# Designing a minibinder against a YicC-like protein

The target is a YicC-like N-terminal domain-containing protein from Cytophagales, possibly just one domain of it. All structures and outcomes here are computed predictions, untested by experiment.

Target sequence: MNERLPFTTDVNDFDYASGLLSLQGQQLFLQMEVKDGFTEAPKTDLQEITIQLHQLEKVVLKSNFFRVKLILYTNDLKVAKQVPGYQNNVIKLKIPKKQAINAKKLAAELQLGISEIQLRNAQRNRTNS

Starting binder, 63 residues: NLTPLEQFRGMRHAVDGEMDETFDAHFEAIGVDEAEAARLSALYYALDTELKAIEAQIEILSQ

Co-folded model of the target and the binder:
């Protein structure tokens, strides 16, 4: 999937971040900036963050009539810490409702990619034990 | 000192955060406590109404 999916994150009571998300091969790219929630002035330069699929434990998509959230569970706090608004080892991305179909497609691709890596690792461990 | 526009943007950020917390709580209540899920759904609608009113003020002030 070459399309970039828009998102926002809650950083703290005063700041939020906004950006674009894309999956290319086994790499998830986040291009984002932190903004002041009152003035909307940028507080950071545009950040480019790369997360390898092997650094993700699972991905969950939650939705209701109004909102879509893509939740990335990392297997390492150091991975999550790269993303403004992280919570422990978790990254929560709010997706515009009108992008719900694209969000579902991306989540499915991520889930499949993560599962393939986990299977390959399980097979490797069995042969190397 | 914040301008009126900046004040409404701050209110938008706060209400959006409350809606996000209500979203998470509602997801956890579904299938577990249906009375609580219904209450949280109603709260979410009320917050959405408030958010729309705030966004209308921001639109007026941004002209």
């Amino acid at each position: 999937m070459n399309e970039r999916l828009p998102f926002t994150t809650d950083v703290n009571d005063f700041d939020y971040a906004s950006g674009l998300l894309s999956l290319q091969g086994q790499q998830l790219f986040l291009q984002m900036e932190v903004k002041d929630g009152f003035t909307e002035a940028p507080k950071t330069d545009l950040q480019e963050i790369t997360i390898q699929l092997h650094q993700l434990e699972k991905v969950v998509l939650k939705s209701n009539f109004f909102r879509v959230k893509l939740i990335l569970y990392t297997n390492d706090l150091k991975v999550a810490k790269q993303v403004p608004g992280y919570q422990n080892n978790v990254i929560k991305l709010k997706i515009p409702k009108k992008q719900a179909i694209n969000a579902k497609k991306l989540a499915a691709e991520l889930q499949l990619g993560i599962s393939e890596i986990q299977l390959r690792n399980a097979q490797r461990n069995r042969t190397n034990s | 000192n914040l301008t009126p526009l900046e004040q409404f943007r701050g209110m938008r950020h706060a209400v959006d955060g409350e809606m996000d917390e209500t979203f998470d709580a509602h997801f956890e209540a579904i299938g577990v406590d249906e009375a609580e899920a219904a209450r949280l759904s109603a709260l979410y609608y009320a917050l959405d109404t408030e958010l729309k009113a705030i966004e209308a003020q921001i639109e007026i002030l941004s002209q």

The binder's first helix runs from the target's Phe38–Glu40 loop to strands bearing Lys62, Arg67, Lys69, Lys92 and Lys94. Its second helix rests on the target's Phe66. Each trial makes replacements in the incumbent, the best binder so far.

## The first helix

Problem 1. Is H13R + M19Q predicted to strengthen or weaken binding?

Solution. It is predicted to strengthen it, and becomes the incumbent. Binder Arg13 keeps histidine's hydrogen bonds to the backbone of target Asn12 and Asp13, adds one to Asp15, and packs on Gly37 instead of Phe14 and Tyr16. Binder Gln19 hydrogen-bonds to target Arg67, where methionine only packed. Neither replacement can be credited alone.

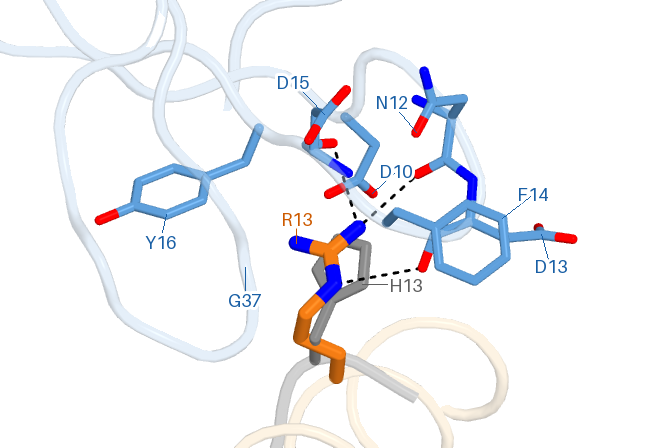
H13R near target Asn12, Asp13 and Asp15, with the old side chain gray, the new one orange and target residues blue. These views use one predicted model apiece and draw its polar contacts as dashes; the text follows the consensus of the predictions, so the two can differ.

Problem 2. Does R9K + Q19N make this a weaker binder?

Solution. Not weaker, just equivalent in the prediction, so the incumbent stays. Binder Lys9 keeps the salt bridge to target Glu40 but loses Phe38. The shorter binder Asn19 packs on target Arg67 without a hydrogen bond. Together these losses seem tolerable.

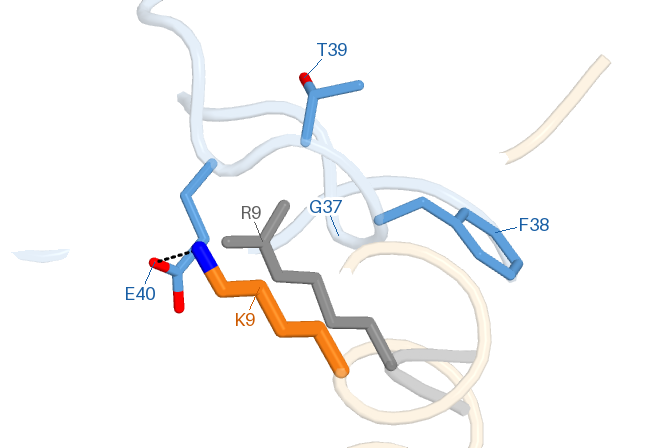
R9K beside target Phe38, Thr39 and Glu40.

Problem 3. Is binding lost with D24R?

Solution. Predicted binding declines. Binder Asp24 forms salt bridges with target Lys62 and Lys69, whereas the arginine variant cannot be placed reliably. Repulsion from those lysines is a likely cause.

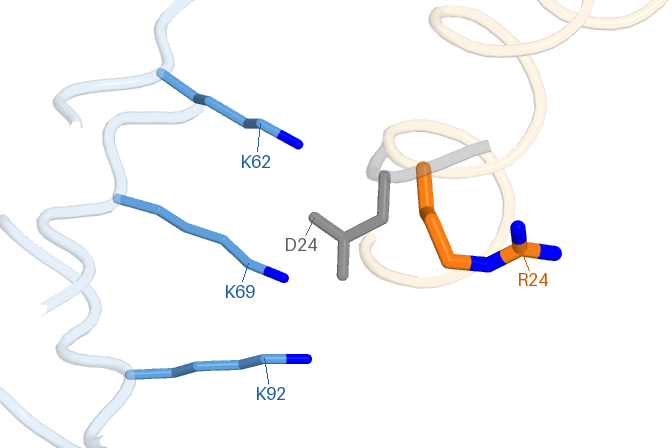
D24R with target Lys62, Lys69 and Lys92.

Problem 4. If D16S is introduced, does binding go down?

Solution. Yes, it is predicted to drop sharply. Binder Asp16 bridges target Arg67 and Lys94, despite lying near the like-charged Asp10. The serine variant's position is uncertain, but a neutral side chain cannot supply those salt bridges.

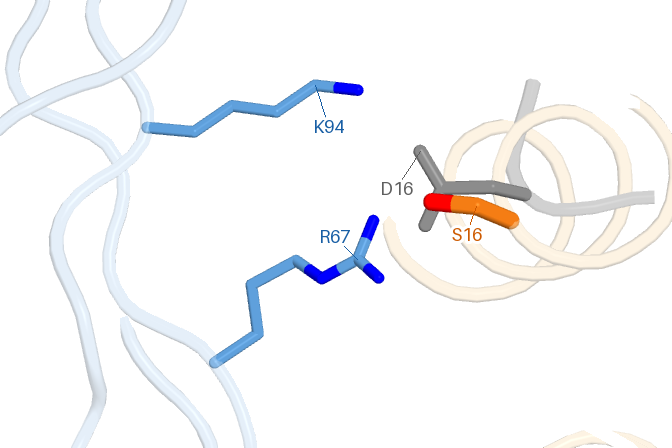
D16S with target Arg67 and Lys94.

Problem 5. Is H26L a stronger or weaker binder than the incumbent?

Solution. Neither; it is modelled as about on par and is not kept. Binder His26 has no consistent target contact, and leucine only grazes target Asn64, suggesting a peripheral position.

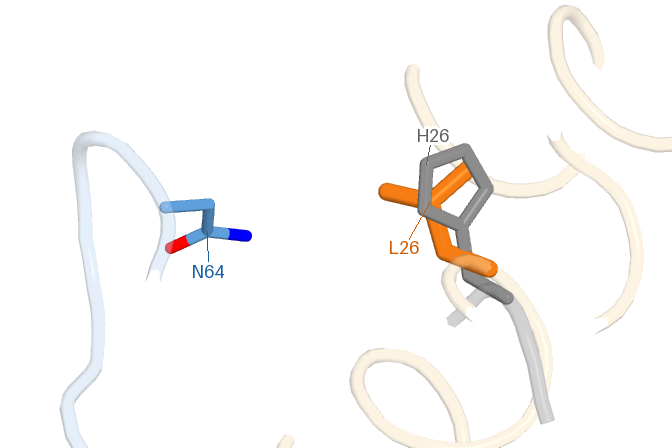
H26L near target Asn64.

Problem 6. Does F27Y strengthen or weaken the complex?

Solution. It is predicted to do neither, and Phe27 stays. Either ring at this binder position lies against target Lys62, and the added hydroxyl finds no partner on the target.

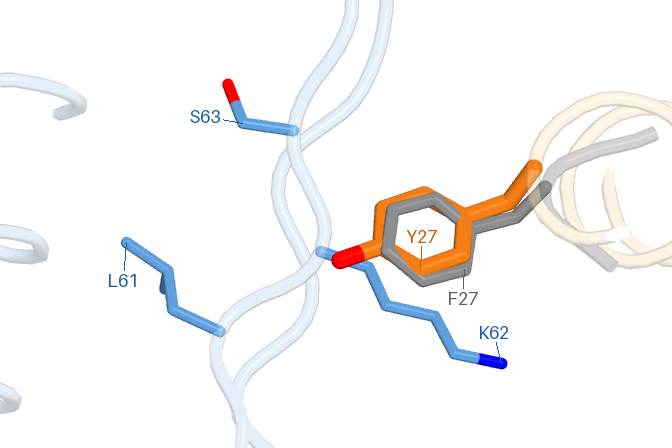
F27Y beside target Leu61, Lys62 and Ser63.

Problem 7. Is R13L predicted to strengthen or weaken binding?

Solution. It is predicted to strengthen it, and Leu13 joins Gln19 in the incumbent. Leucine gives up all of arginine's hydrogen bonds to the target backbone and packs on target Phe14. Binder Asp24 also regains a salt bridge to target Lys92. Covering an aromatic ring may be worth more here than hydrogen bonds that water could also supply.

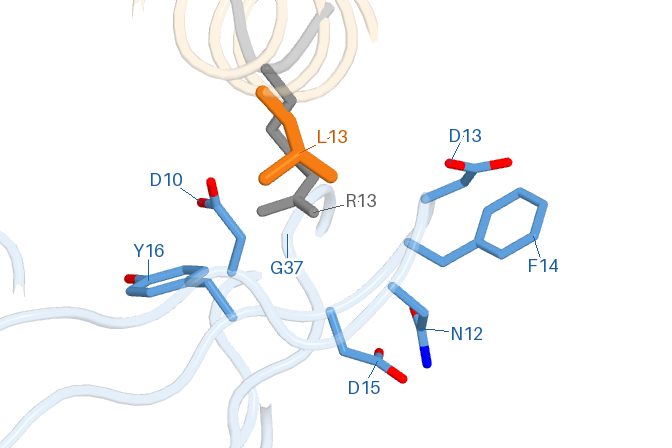
R13L with target Asn12, Asp13, Phe14 and Asp15.

## The target's Phe66 and nearby lysines

Problem 8. Might Y45L make this a weaker binder?

Solution. No, it is computed to be equivalent, and Tyr45 stays. Leucine on the binder's second helix packs against target Phe66 as tyrosine does, so this contact apparently needs no aromatic ring.

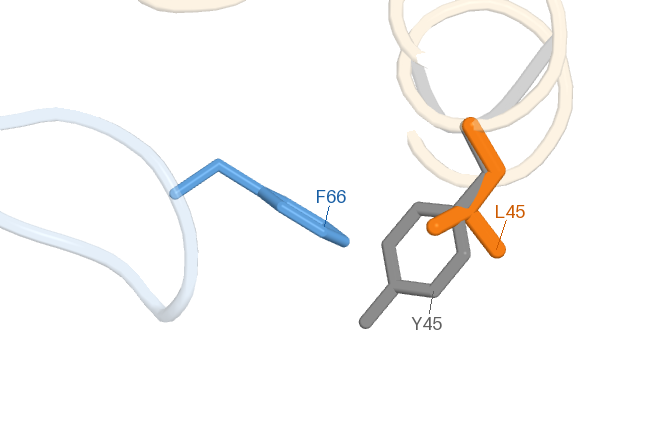
Y45L against target Phe66.

Problem 9. Is binding lost with D24S?

Solution. Predicted binding declines. Binder Asp24's salt bridges to target Lys62, Lys69 and Lys92 give way to a serine hydrogen bond with Lys69. Polarity without negative charge seems insufficient.

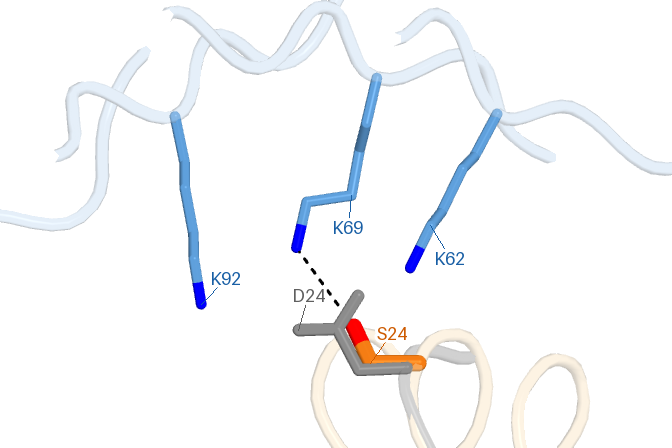
D24S facing target Lys62, Lys69 and Lys92.

Problem 10. If Y44E is introduced, does binding go down?

Solution. No, it is predicted to rise greatly, and Glu44 enters the incumbent. Binder Tyr44 packed on target Asn64 and Phe66 and hydrogen-bonded to Arg67. Glutamate still packs on Phe66 but hydrogen-bonds to Asn64 instead, while binder Gln19 gains packing on target Arg67. An acid may suit this positively charged neighborhood, though it forms no salt bridge and the contacts do not fully explain so large a gain.

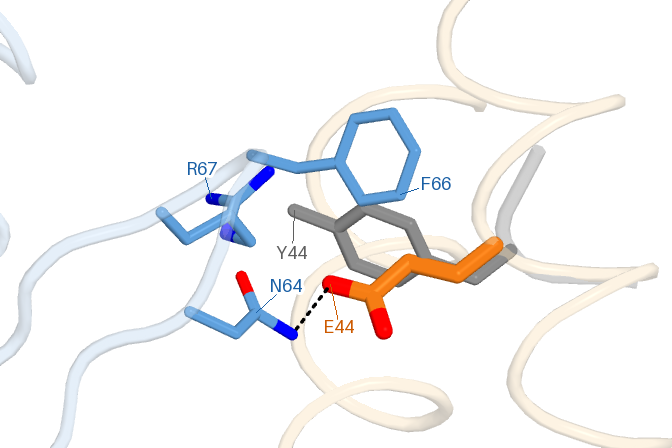
Y44E with target Asn64, Phe66 and Arg67.

## The target's Phe38 loop

Problem 11. Is E6Y a stronger or weaker binder than the incumbent?

Solution. Much weaker, by prediction. Binder Glu6 packs on target Phe38 and Thr39, while the tyrosine variant has no dependable placement. The ring may be too bulky, or the lost charge may matter.

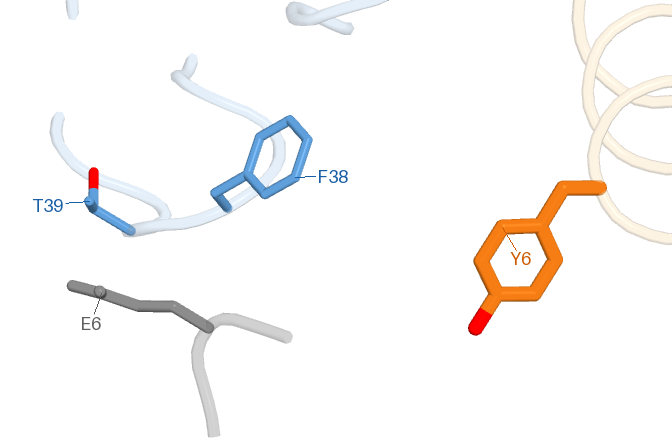
E6Y near target Phe38 and Thr39, with the variant laid onto the earlier design's pose.

## The first helix along the target's strands

Problem 12. Does D24E strengthen or weaken the complex?

Solution. Neither, in the prediction, so Asp24 stays. Binder Glu24 retains salt bridges to target Lys62 and Lys69 but misses Lys92. Given the arginine and serine results, charge appears to matter more than length.

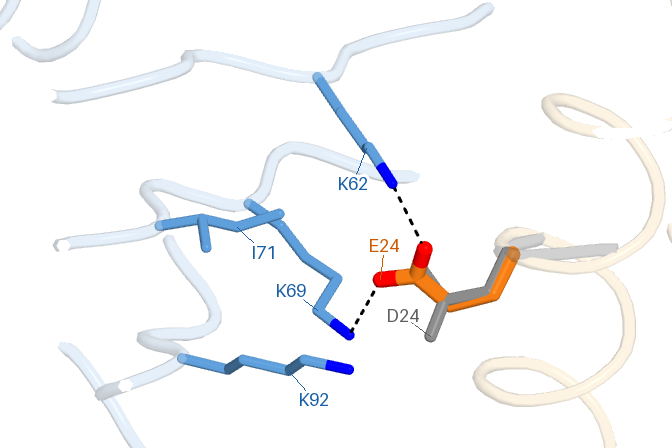
D24E with target Lys62, Lys69, Ile71 and Lys92.

Problem 13. Is E28L predicted to strengthen or weaken binding?

Solution. Neither; predicted binding stays about the same, and Glu28 remains. This binder acid only brushes target Lys62, and leucine makes no lasting contact. Binder Asp24 loses its bridge to that lysine without evident cost.

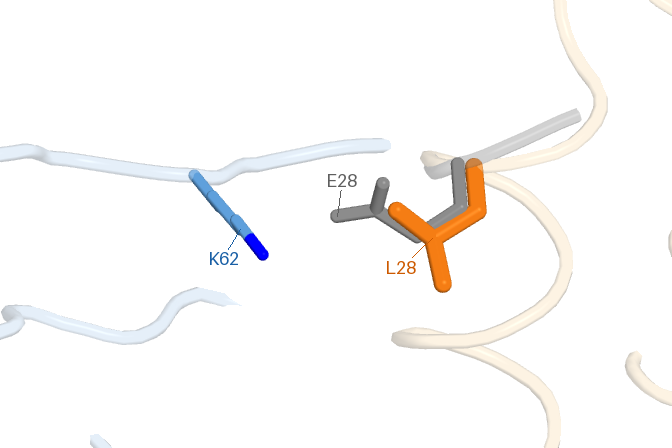
E28L near target Lys62.

Problem 14. Does D16I make this a weaker binder?

Solution. Yes, a far weaker one in the prediction. Binder Ile16 hardly reaches target Asp10 and Lys94, and the salt bridges to Arg67 and Lys94 vanish. Binder Asp20 also stops packing on target Lys69 and Lys94. Relieving repulsion from Asp10 apparently cannot compensate.

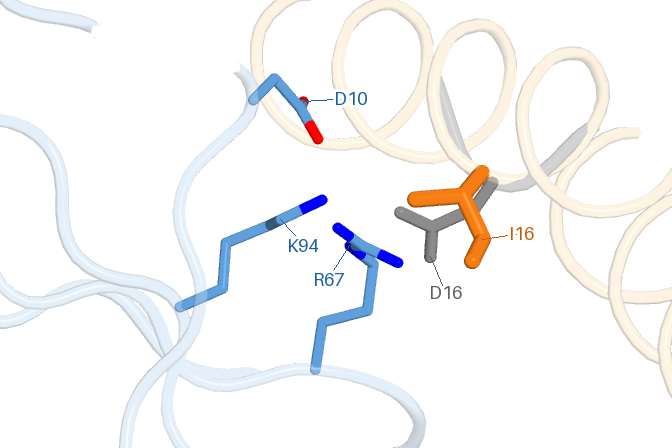
D16I with target Asp10, Arg67 and Lys94.

Problem 15. Is binding lost with H26Q?

Solution. No, it is predicted to be preserved, and His26 stays. Binder Gln26 hydrogen-bonds to target Asn64, which histidine now only skims, while binder Asp24 loses its bridge to target Lys62. A hydrogen bond at the rim seems to add little.

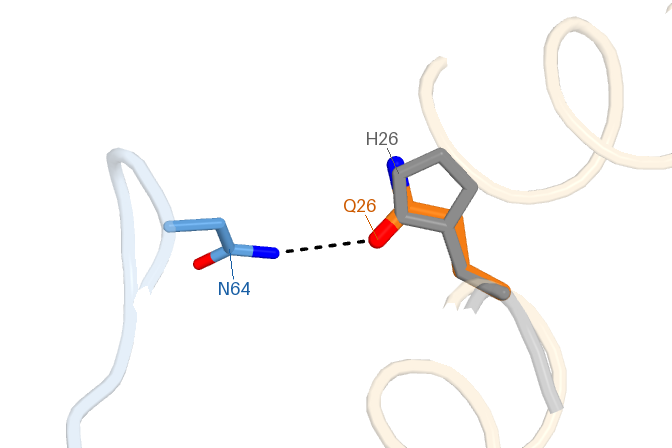
H26Q beside target Asn64.

Problem 16. If F27Q is introduced, does binding go down?

Solution. No, predicted binding holds steady, and Phe27 remains. Binder Gln27 still packs on target Lys62, though no longer on Ser63. The ring appears dispensable.

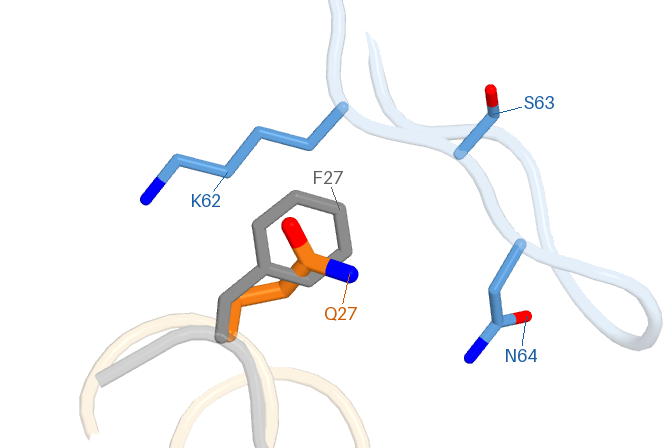
F27Q with target Lys62, Ser63 and Asn64.

Problem 17. Is D16Q a stronger or weaker binder than the incumbent?

Solution. Far weaker, as modelled. Binder Gln16 makes only glancing contact with target Lys94. Both salt bridges go, as does binder Asp20's packing on target Lys69 and Lys94. Small, hydrophobic and amide side chains all fare badly here, which points to the missing charge.

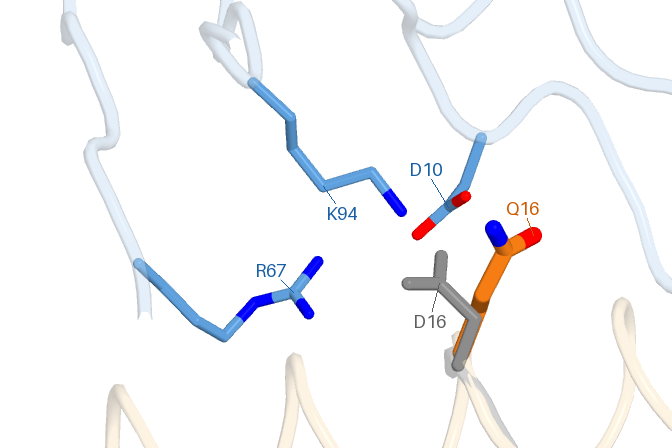
D16Q with target Asp10, Arg67 and Lys94.

## The whole interface

The best design carries H13L + M19Q + Y44E relative to the start. It is predicted to bind far better, with a confidently modelled interface.

Final binder: NLTPLEQFRGMRLAVDGEQDETFDAHFEAIGVDEAEAARLSALEYALDTELKAIEAQIEILSQ

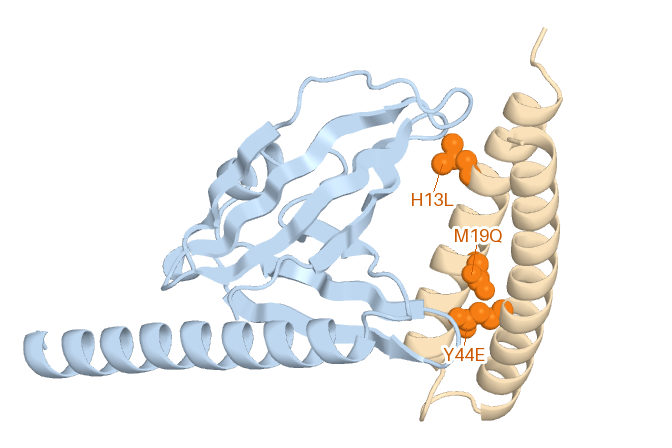
The final complex, with the target pale blue, the binder pale orange and side chains that differ from the start as orange spheres.

The predictions favor acids facing the target's basic strands: binder Asp16 against Arg67 and Lys94, and Asp or Glu at binder position 24 against the lysines. Binder Asp20 and Phe23 also sit on this patch but were never varied.

They also favor binder Leu13 on target Phe14, Glu44 against target Asn64 and Phe66, and Glu6 over tyrosine at the target's Phe38 loop. Binder Gln19 contacts target Arg67, though its own contribution was never isolated. Binder positions 26, 27, 28 and 45 tolerate the replacements tried, without gain.

The changes to avoid, on these predictions, are a neutral residue at binder position 16, a neutral or positive one at 24, and tyrosine at 6.